Researcher: The target is 4a-hydroxytetrahydrobiopterin dehydratase from Bacteroidia: MNILIDQGWSEIDSKLIKNYVLTNFVEAINFINLIAESAENMDHHPDLKLYNYKNVRITLTTHSSGRITDKDIDLAKQVDQIYESMK

The starting nanobody, numbered sequentially along its chain, is: QLQLVESGGGLVQAGGSMRLSCAASGTFTVAMYGWHRQAPGKQRELVARITNGGTGYDDSVKGRFTISRDNTKNTVYLQMNSLKVEDTAVYYCAALVIPRGPGAPVYTYWGQGTQVTVSS

A model of the two together, with the target as the first chain:
Amino acid sequence: MNILIDQGWSEIDSKLIKNYVLTNFVEAINFINLIAESAENMDHHPDLKLYNYKNVRITLTTHSSGRITDKDIDLAKQVDQIYESMK
Amino acid sequence: QLQLVESGGGLVQAGGSMRLSCAASGTFTVAMYGWHRQAPGKQRELVARITNGGTGYDDSVKGRFTISRDNTKNTVYLQMNSLKVEDTAVYYCAALVIPRGPGAPVYTYWGQGTQVTVSS
């Protein structure tokens, strides 16, 4: 948890939220597709929002538990790692 | 462990063409391949990348370079046409691996590089 906050994640209403800016629309789509692969591998899926053509917001929570779990933390770390590979 | 081996570099005249290959060996599925280059005295820069969602190119090579992949051979290619002296650099292959298990880190593997020299 502390590492995620230091990386720019916010905890709001039992959800982890972070916004990312990509270079352009195609790069935003590539980012989302890579996140989808990670989510399918983990069988744990975020809310994804692409807005303002190159911005992506990721929201993570565990709906069955109504709270942030280790699955949310693990996926958040992978999303950051994916983003770092694309910068 | 994933290993990446670039080949196909060398000396070429300006206006010419060259094809780079990067063979990936290992037990991992690669989520994204990239070609990067580093010219003397400059920072490494992205040239092209390919995912299942498509391809992307740096503006300096758009229309001249084409990235492609052959999943049956675990190989990615960079076709370089209309080469310019400014394209002279060491070209590096990169592969992003997204692990199948929970908690495992996403990791980028790099090749050792192949020299491309474009003479006028």

Modeller: All structures and binding outcomes here are computed, not measured.

Researcher: What does A31L do? Ala31, in the binder's CDR1, only grazes target Leu34 and Glu37.

Modeller: Predicted affinity is far lower, and no reliable binding pose emerges. There may be too little room for leucine against this helix. The starting design remains the parent.

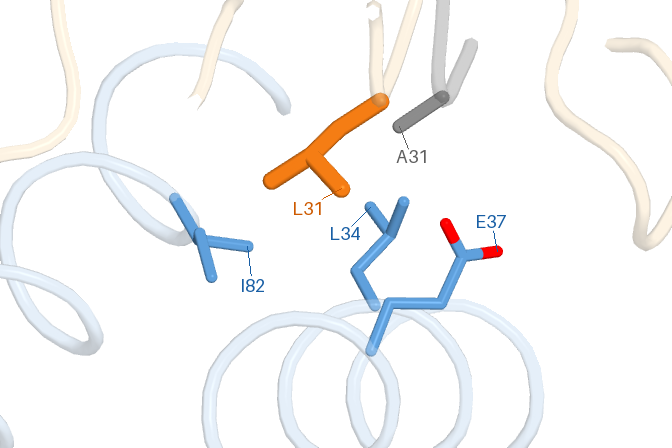
A31L beside target Leu34, Glu37 and Ile82, with the old side chain gray, the new one orange and target residues blue. Here and below, any dashes link polar atoms that lie close in one sampled model; the text counts only contacts that most of the models share.

Researcher: What about V106P with T108D in CDR3? Val106 rests against target Gln78, Gln81 and Ile82, with a backbone hydrogen bond to Gln81. Thr108 hardly reaches target Ser85.

Modeller: The modelled interaction gets weaker, so neither swap stays. Asp108 hydrogen-bonds to target Ser85, and binder Met32 and Arg49 gain packing, but Pro106 loses target Gln81 and binder Ala104 loses its backbone bond to target Gln78. Proline lacks an amide hydrogen and may disrupt this backbone bonding, though the aspartate could also contribute.

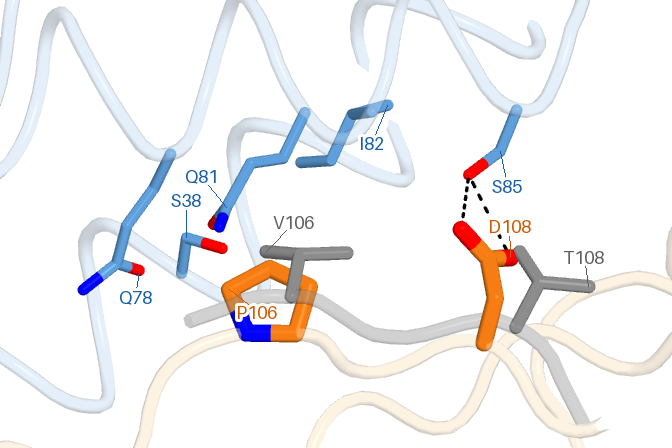
V106P and T108D with target Ser38, Gln78, Gln81, Ile82 and Ser85.

Researcher: And A104S, at the CDR3 residue whose backbone bonds to target Gln78?

Modeller: Predicted affinity is about the same, and the parent stays. Serine keeps that bond, which probably depends little on the side chain.

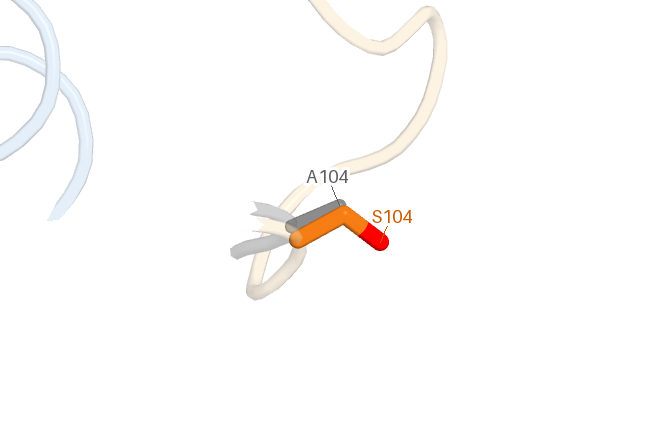
A104S, with no target residue near enough to draw.

Researcher: Suppose A104S comes with G53T? Gly53, in CDR2, lightly brushes target Asn30 and Asn33.

Modeller: The pair is computed to be roughly neutral and is not kept. Ser104 retains its backbone bond. Thr53 packs against and hydrogen-bonds to target Asn33, but binder Thr51 loses its bond to target Asn30, so gain and loss may cancel.

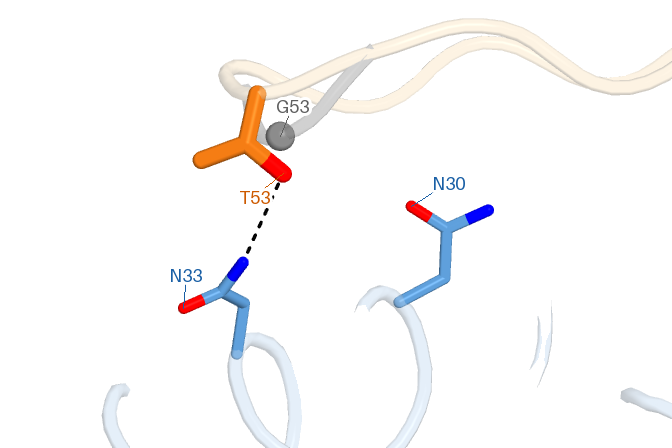
G53T with target Asn30 and Asn33.

Researcher: How does L96K fare? Leu96, in CDR3, lies against target Leu34.

Modeller: It is computed to be strongly unfavorable, with no dependable pose, so leucine stays. The likely cost is burying a charge against a hydrophobic side chain.

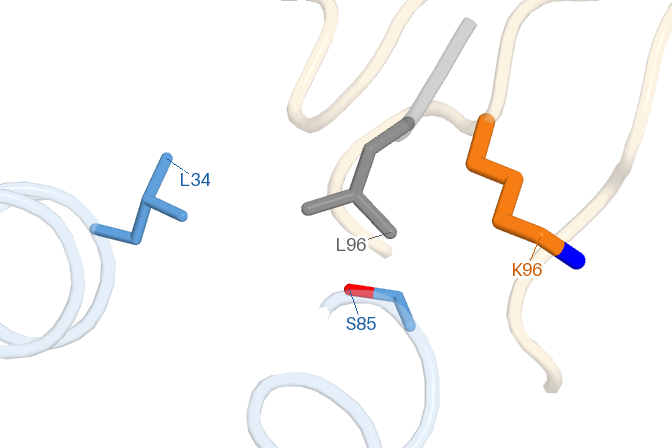
L96K with target Leu34 and Ser85.

Researcher: What about M32I with G54F? Met32 in CDR1 also contacts target Leu34, while Gly54 in CDR2 just skims target Asn30.

Modeller: The modelled interaction gets much weaker, and this candidate is dropped. It has no convincing pose. Branched isoleucine may fit poorly where flexible methionine sits, or phenylalanine may be too bulky; the two effects cannot be separated.

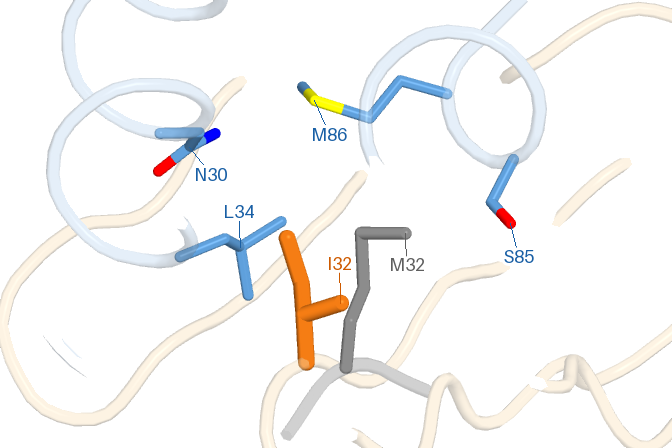
M32I with target Asn30, Leu34, Ser85 and Met86.

Researcher: And R100I? Arg100, in CDR3, has only marginal contact with target Asn41.

Modeller: Predicted affinity hardly moves, and the parent stands. Isoleucine is just as peripheral, so it presumably buries little surface.

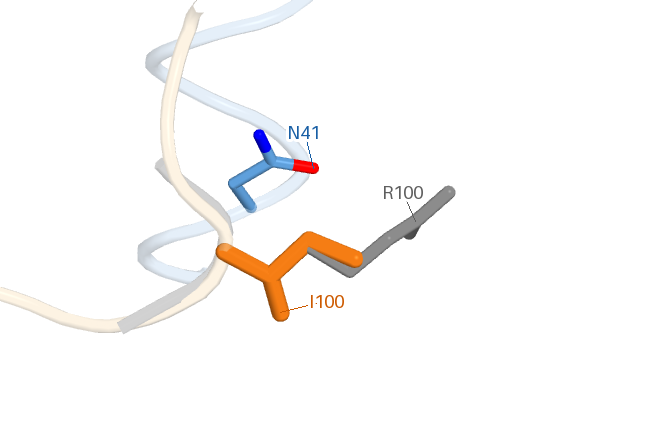
R100I with target Asn41.

Researcher: What happens with G56N? Gly56, in CDR2, has no consistent contact with the target.

Modeller: Predicted affinity is higher, and this candidate becomes the parent. Asn56 hydrogen-bonds to target Asn24, in a loop, and Glu27, in a helix, and also packs against Glu27. Its amide can both donate and accept hydrogen bonds, which seems to suit a polar edge that glycine cannot reach.

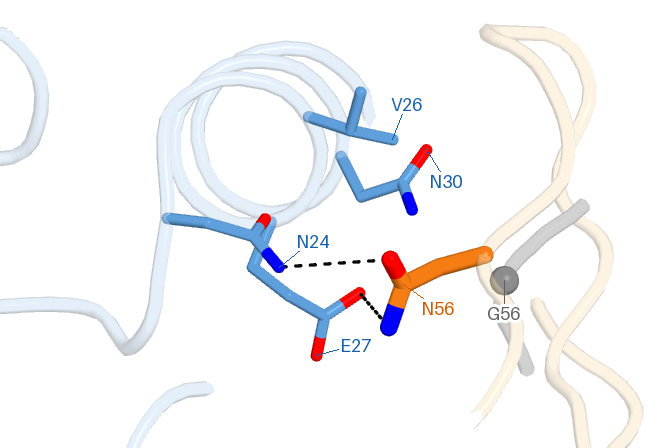
G56N with target Asn24, Val26, Glu27 and Asn30.

Researcher: On that parent, what does R100K do to the glancing contact with target Asn41?

Modeller: The modelled interaction is essentially unchanged, so arginine stays. Lysine preserves both the positive charge and the faint contact.

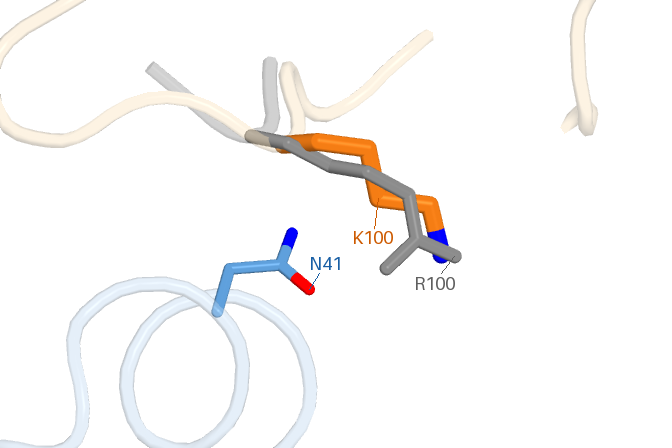
R100K with target Asn41.

Researcher: And R100S, putting a small polar residue at that same spot beside target Asn41?

Modeller: It is computed to be about neutral and is not carried forward. Serine also only grazes Asn41. Hydrophobic, charged and small replacements all behave alike, suggesting this side chain contributes little.

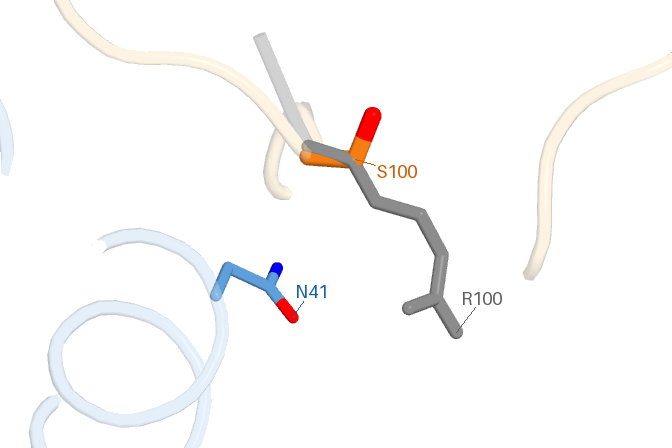
R100S with target Asn41.

Researcher: What about M32H alone, where the binder's methionine leans on target Leu34?

Modeller: Predicted affinity is much lower, with no trustworthy pose, so Met32 stays. This swap isolates the position: a rigid, polar ring probably cannot replace a flexible, nonpolar chain there.

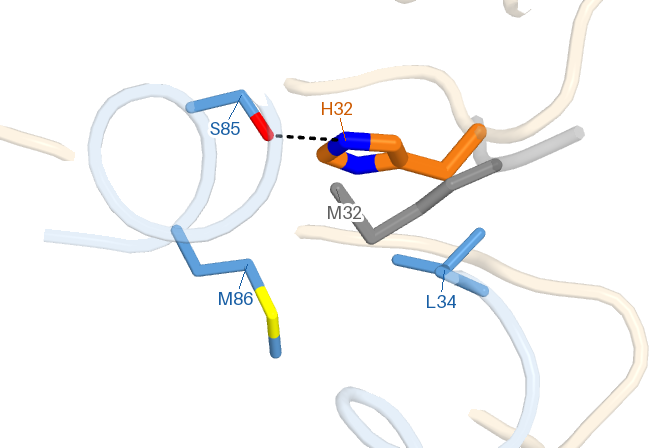
M32H with target Leu34, Ser85 and Met86.

Researcher: How about T108L, at the CDR3 threonine that scarcely meets target Ser85?

Modeller: The modelled interaction gets stronger, giving a new parent. Leu108 packs against target Ser85, as binder Leu96 now does, and the backbone of binder Gly54 gains a hydrogen bond to target Asn30. Leucine's longer reach plausibly fills space that threonine leaves open.

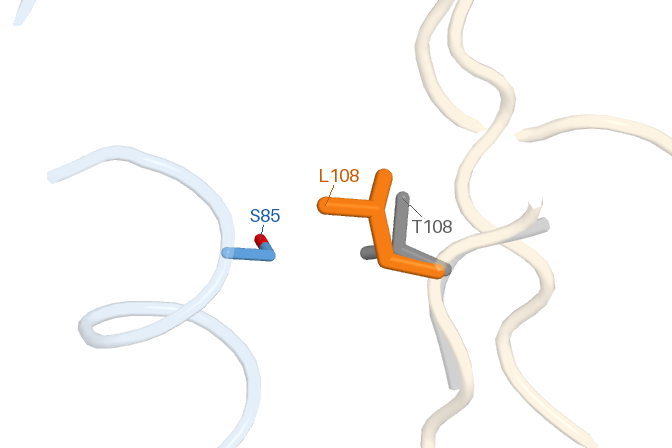
T108L with target Ser85.

Researcher: What of T51V with G54L in CDR2? Thr51 sits against target Asn30 and Leu34, and both it and the Gly54 backbone hydrogen-bond to Asn30.

Modeller: Together they are computed to be favorable, and both join the parent. Val51 keeps the packing, while Leu54 reaches target Val26 and Ile29. Both bonds to Asn30 disappear, as do binder Leu96's contact with target Ser85 and a bond from binder Arg100 to target Asn41. New hydrophobic burial may outweigh those losses, but neither swap can take the credit alone.

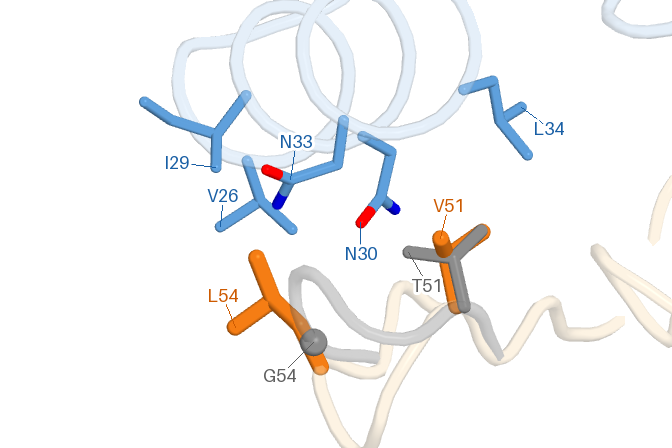
T51V and G54L with target Val26, Ile29, Asn30, Asn33 and Leu34.

Researcher: And R49F with L54F? Arg49, in CDR2, forms a salt bridge with target Glu27, bonds to the backbone of target Met86 and packs against both. Leu54 covers target Val26 and Ile29.

Modeller: Predicted affinity is far lower, and the parent is retained. The nanobody cannot be placed with confidence. Phenylalanine cannot supply arginine's polar contacts, which is a plausible cause, though a ring at position 54 may also crowd the helix.

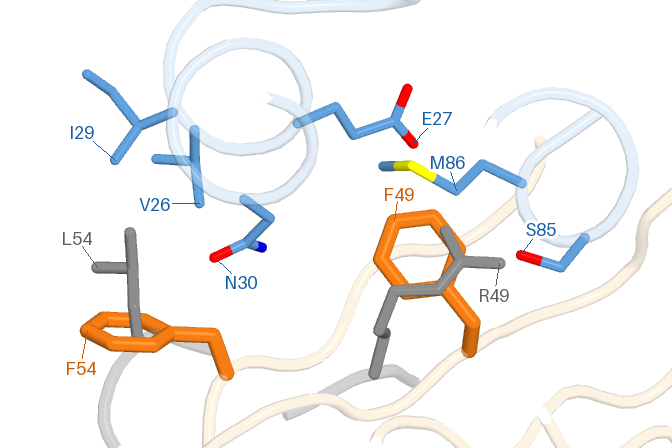
R49F and L54F with target Val26, Glu27, Ile29, Asn30, Ser85 and Met86.

Researcher: What about R49Q with V106Q? Arg49 engages target Glu27 and Met86, and Val106 meets target Gln78, Gln81 and Ile82.

Modeller: The modelled interaction gets far weaker, so both are discarded. Gln49 keeps only the bond to Met86, and binder Asn56 stops packing against target Glu27. Gln106 adds hydrogen bonds to target Ser38 and Gln78 but loses its packing against Gln81, while binder Leu54 and Leu96 gain contacts. The missing salt bridge may dominate, although neither swap appears alone.

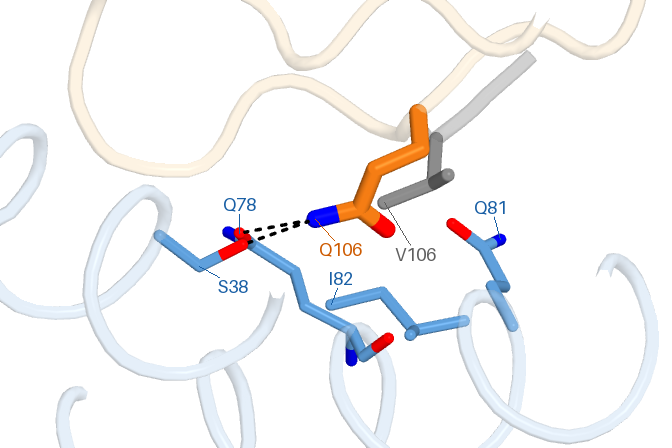
V106Q with target Ser38, Gln78, Gln81 and Ile82.

Researcher: How do N56Q and I98D fare together? In this parent, Asn56 bonds to target Asn24 and rests against Glu27. Ile98, in CDR3, lies across target Leu34, Glu37 and Ser38.

Modeller: This candidate is computed to be highly unfavorable and is set aside. Gln56 still touches Glu27 but loses the Asn24 bond. Asp98 gives up the packing and puts a negative charge near target Glu37. Repulsion and lost burial probably hurt, and the longer amide may too.

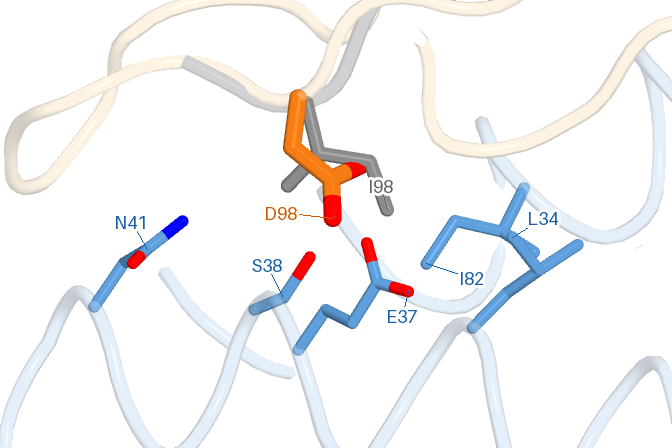
I98D with target Leu34, Glu37, Ser38, Asn41 and Ile82.

Researcher: Which design is best overall?

Modeller: The one carrying T51V, G54L, G56N and T108L, with far higher predicted affinity than the start and a confidently modelled interface: QLQLVESGGGLVQAGGSMRLSCAASGTFTVAMYGWHRQAPGKQRELVARIVNGLTNYDDSVKGRFTISRDNTKNTVYLQMNSLKVEDTAVYYCAALVIPRGPGAPVYLYWGQGTQVTVSS

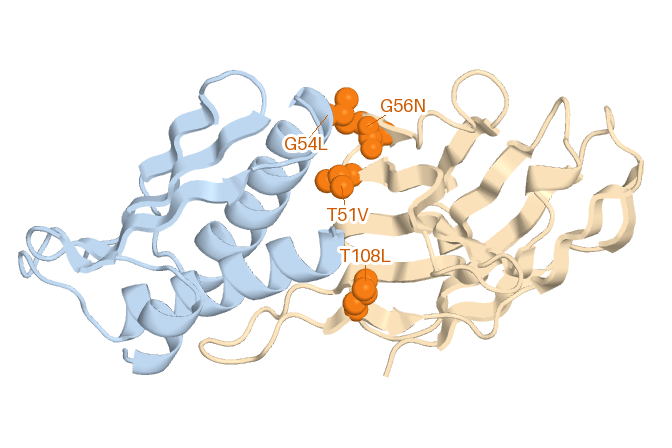
The final complex, with the target pale blue, the binder pale orange and side chains that differ from the start as orange spheres.

Researcher: So what does this target want from a binder?

Modeller: The predictions favor nonpolar side chains around target Leu34, supplied by binder Met32, Val51, Leu96 and Ile98. Packing extends through binder Val106 to target Ile82, through Leu108 to target Ser85, and through Leu54 to target Val26 and Ile29, though Leu54 and Val51 are supported only as a pair.

At the polar edge, they favor positive Arg49 opposite target Glu27 and the short amide of Asn56 beside target Asn24. The backbones of binder Pro99, Ala104 and Val106 bond to target Asn41, Gln78 and Gln81, respectively. Binder position 100 tolerates varied side chains, and 104 accepts serine.

They disfavor leucine at binder position 31, histidine at 32 and lysine at 96. Less certainly, because the evidence comes from paired swaps, they argue against removing Arg49, phenylalanine at 54, proline at 106 and a negative charge facing target Glu37.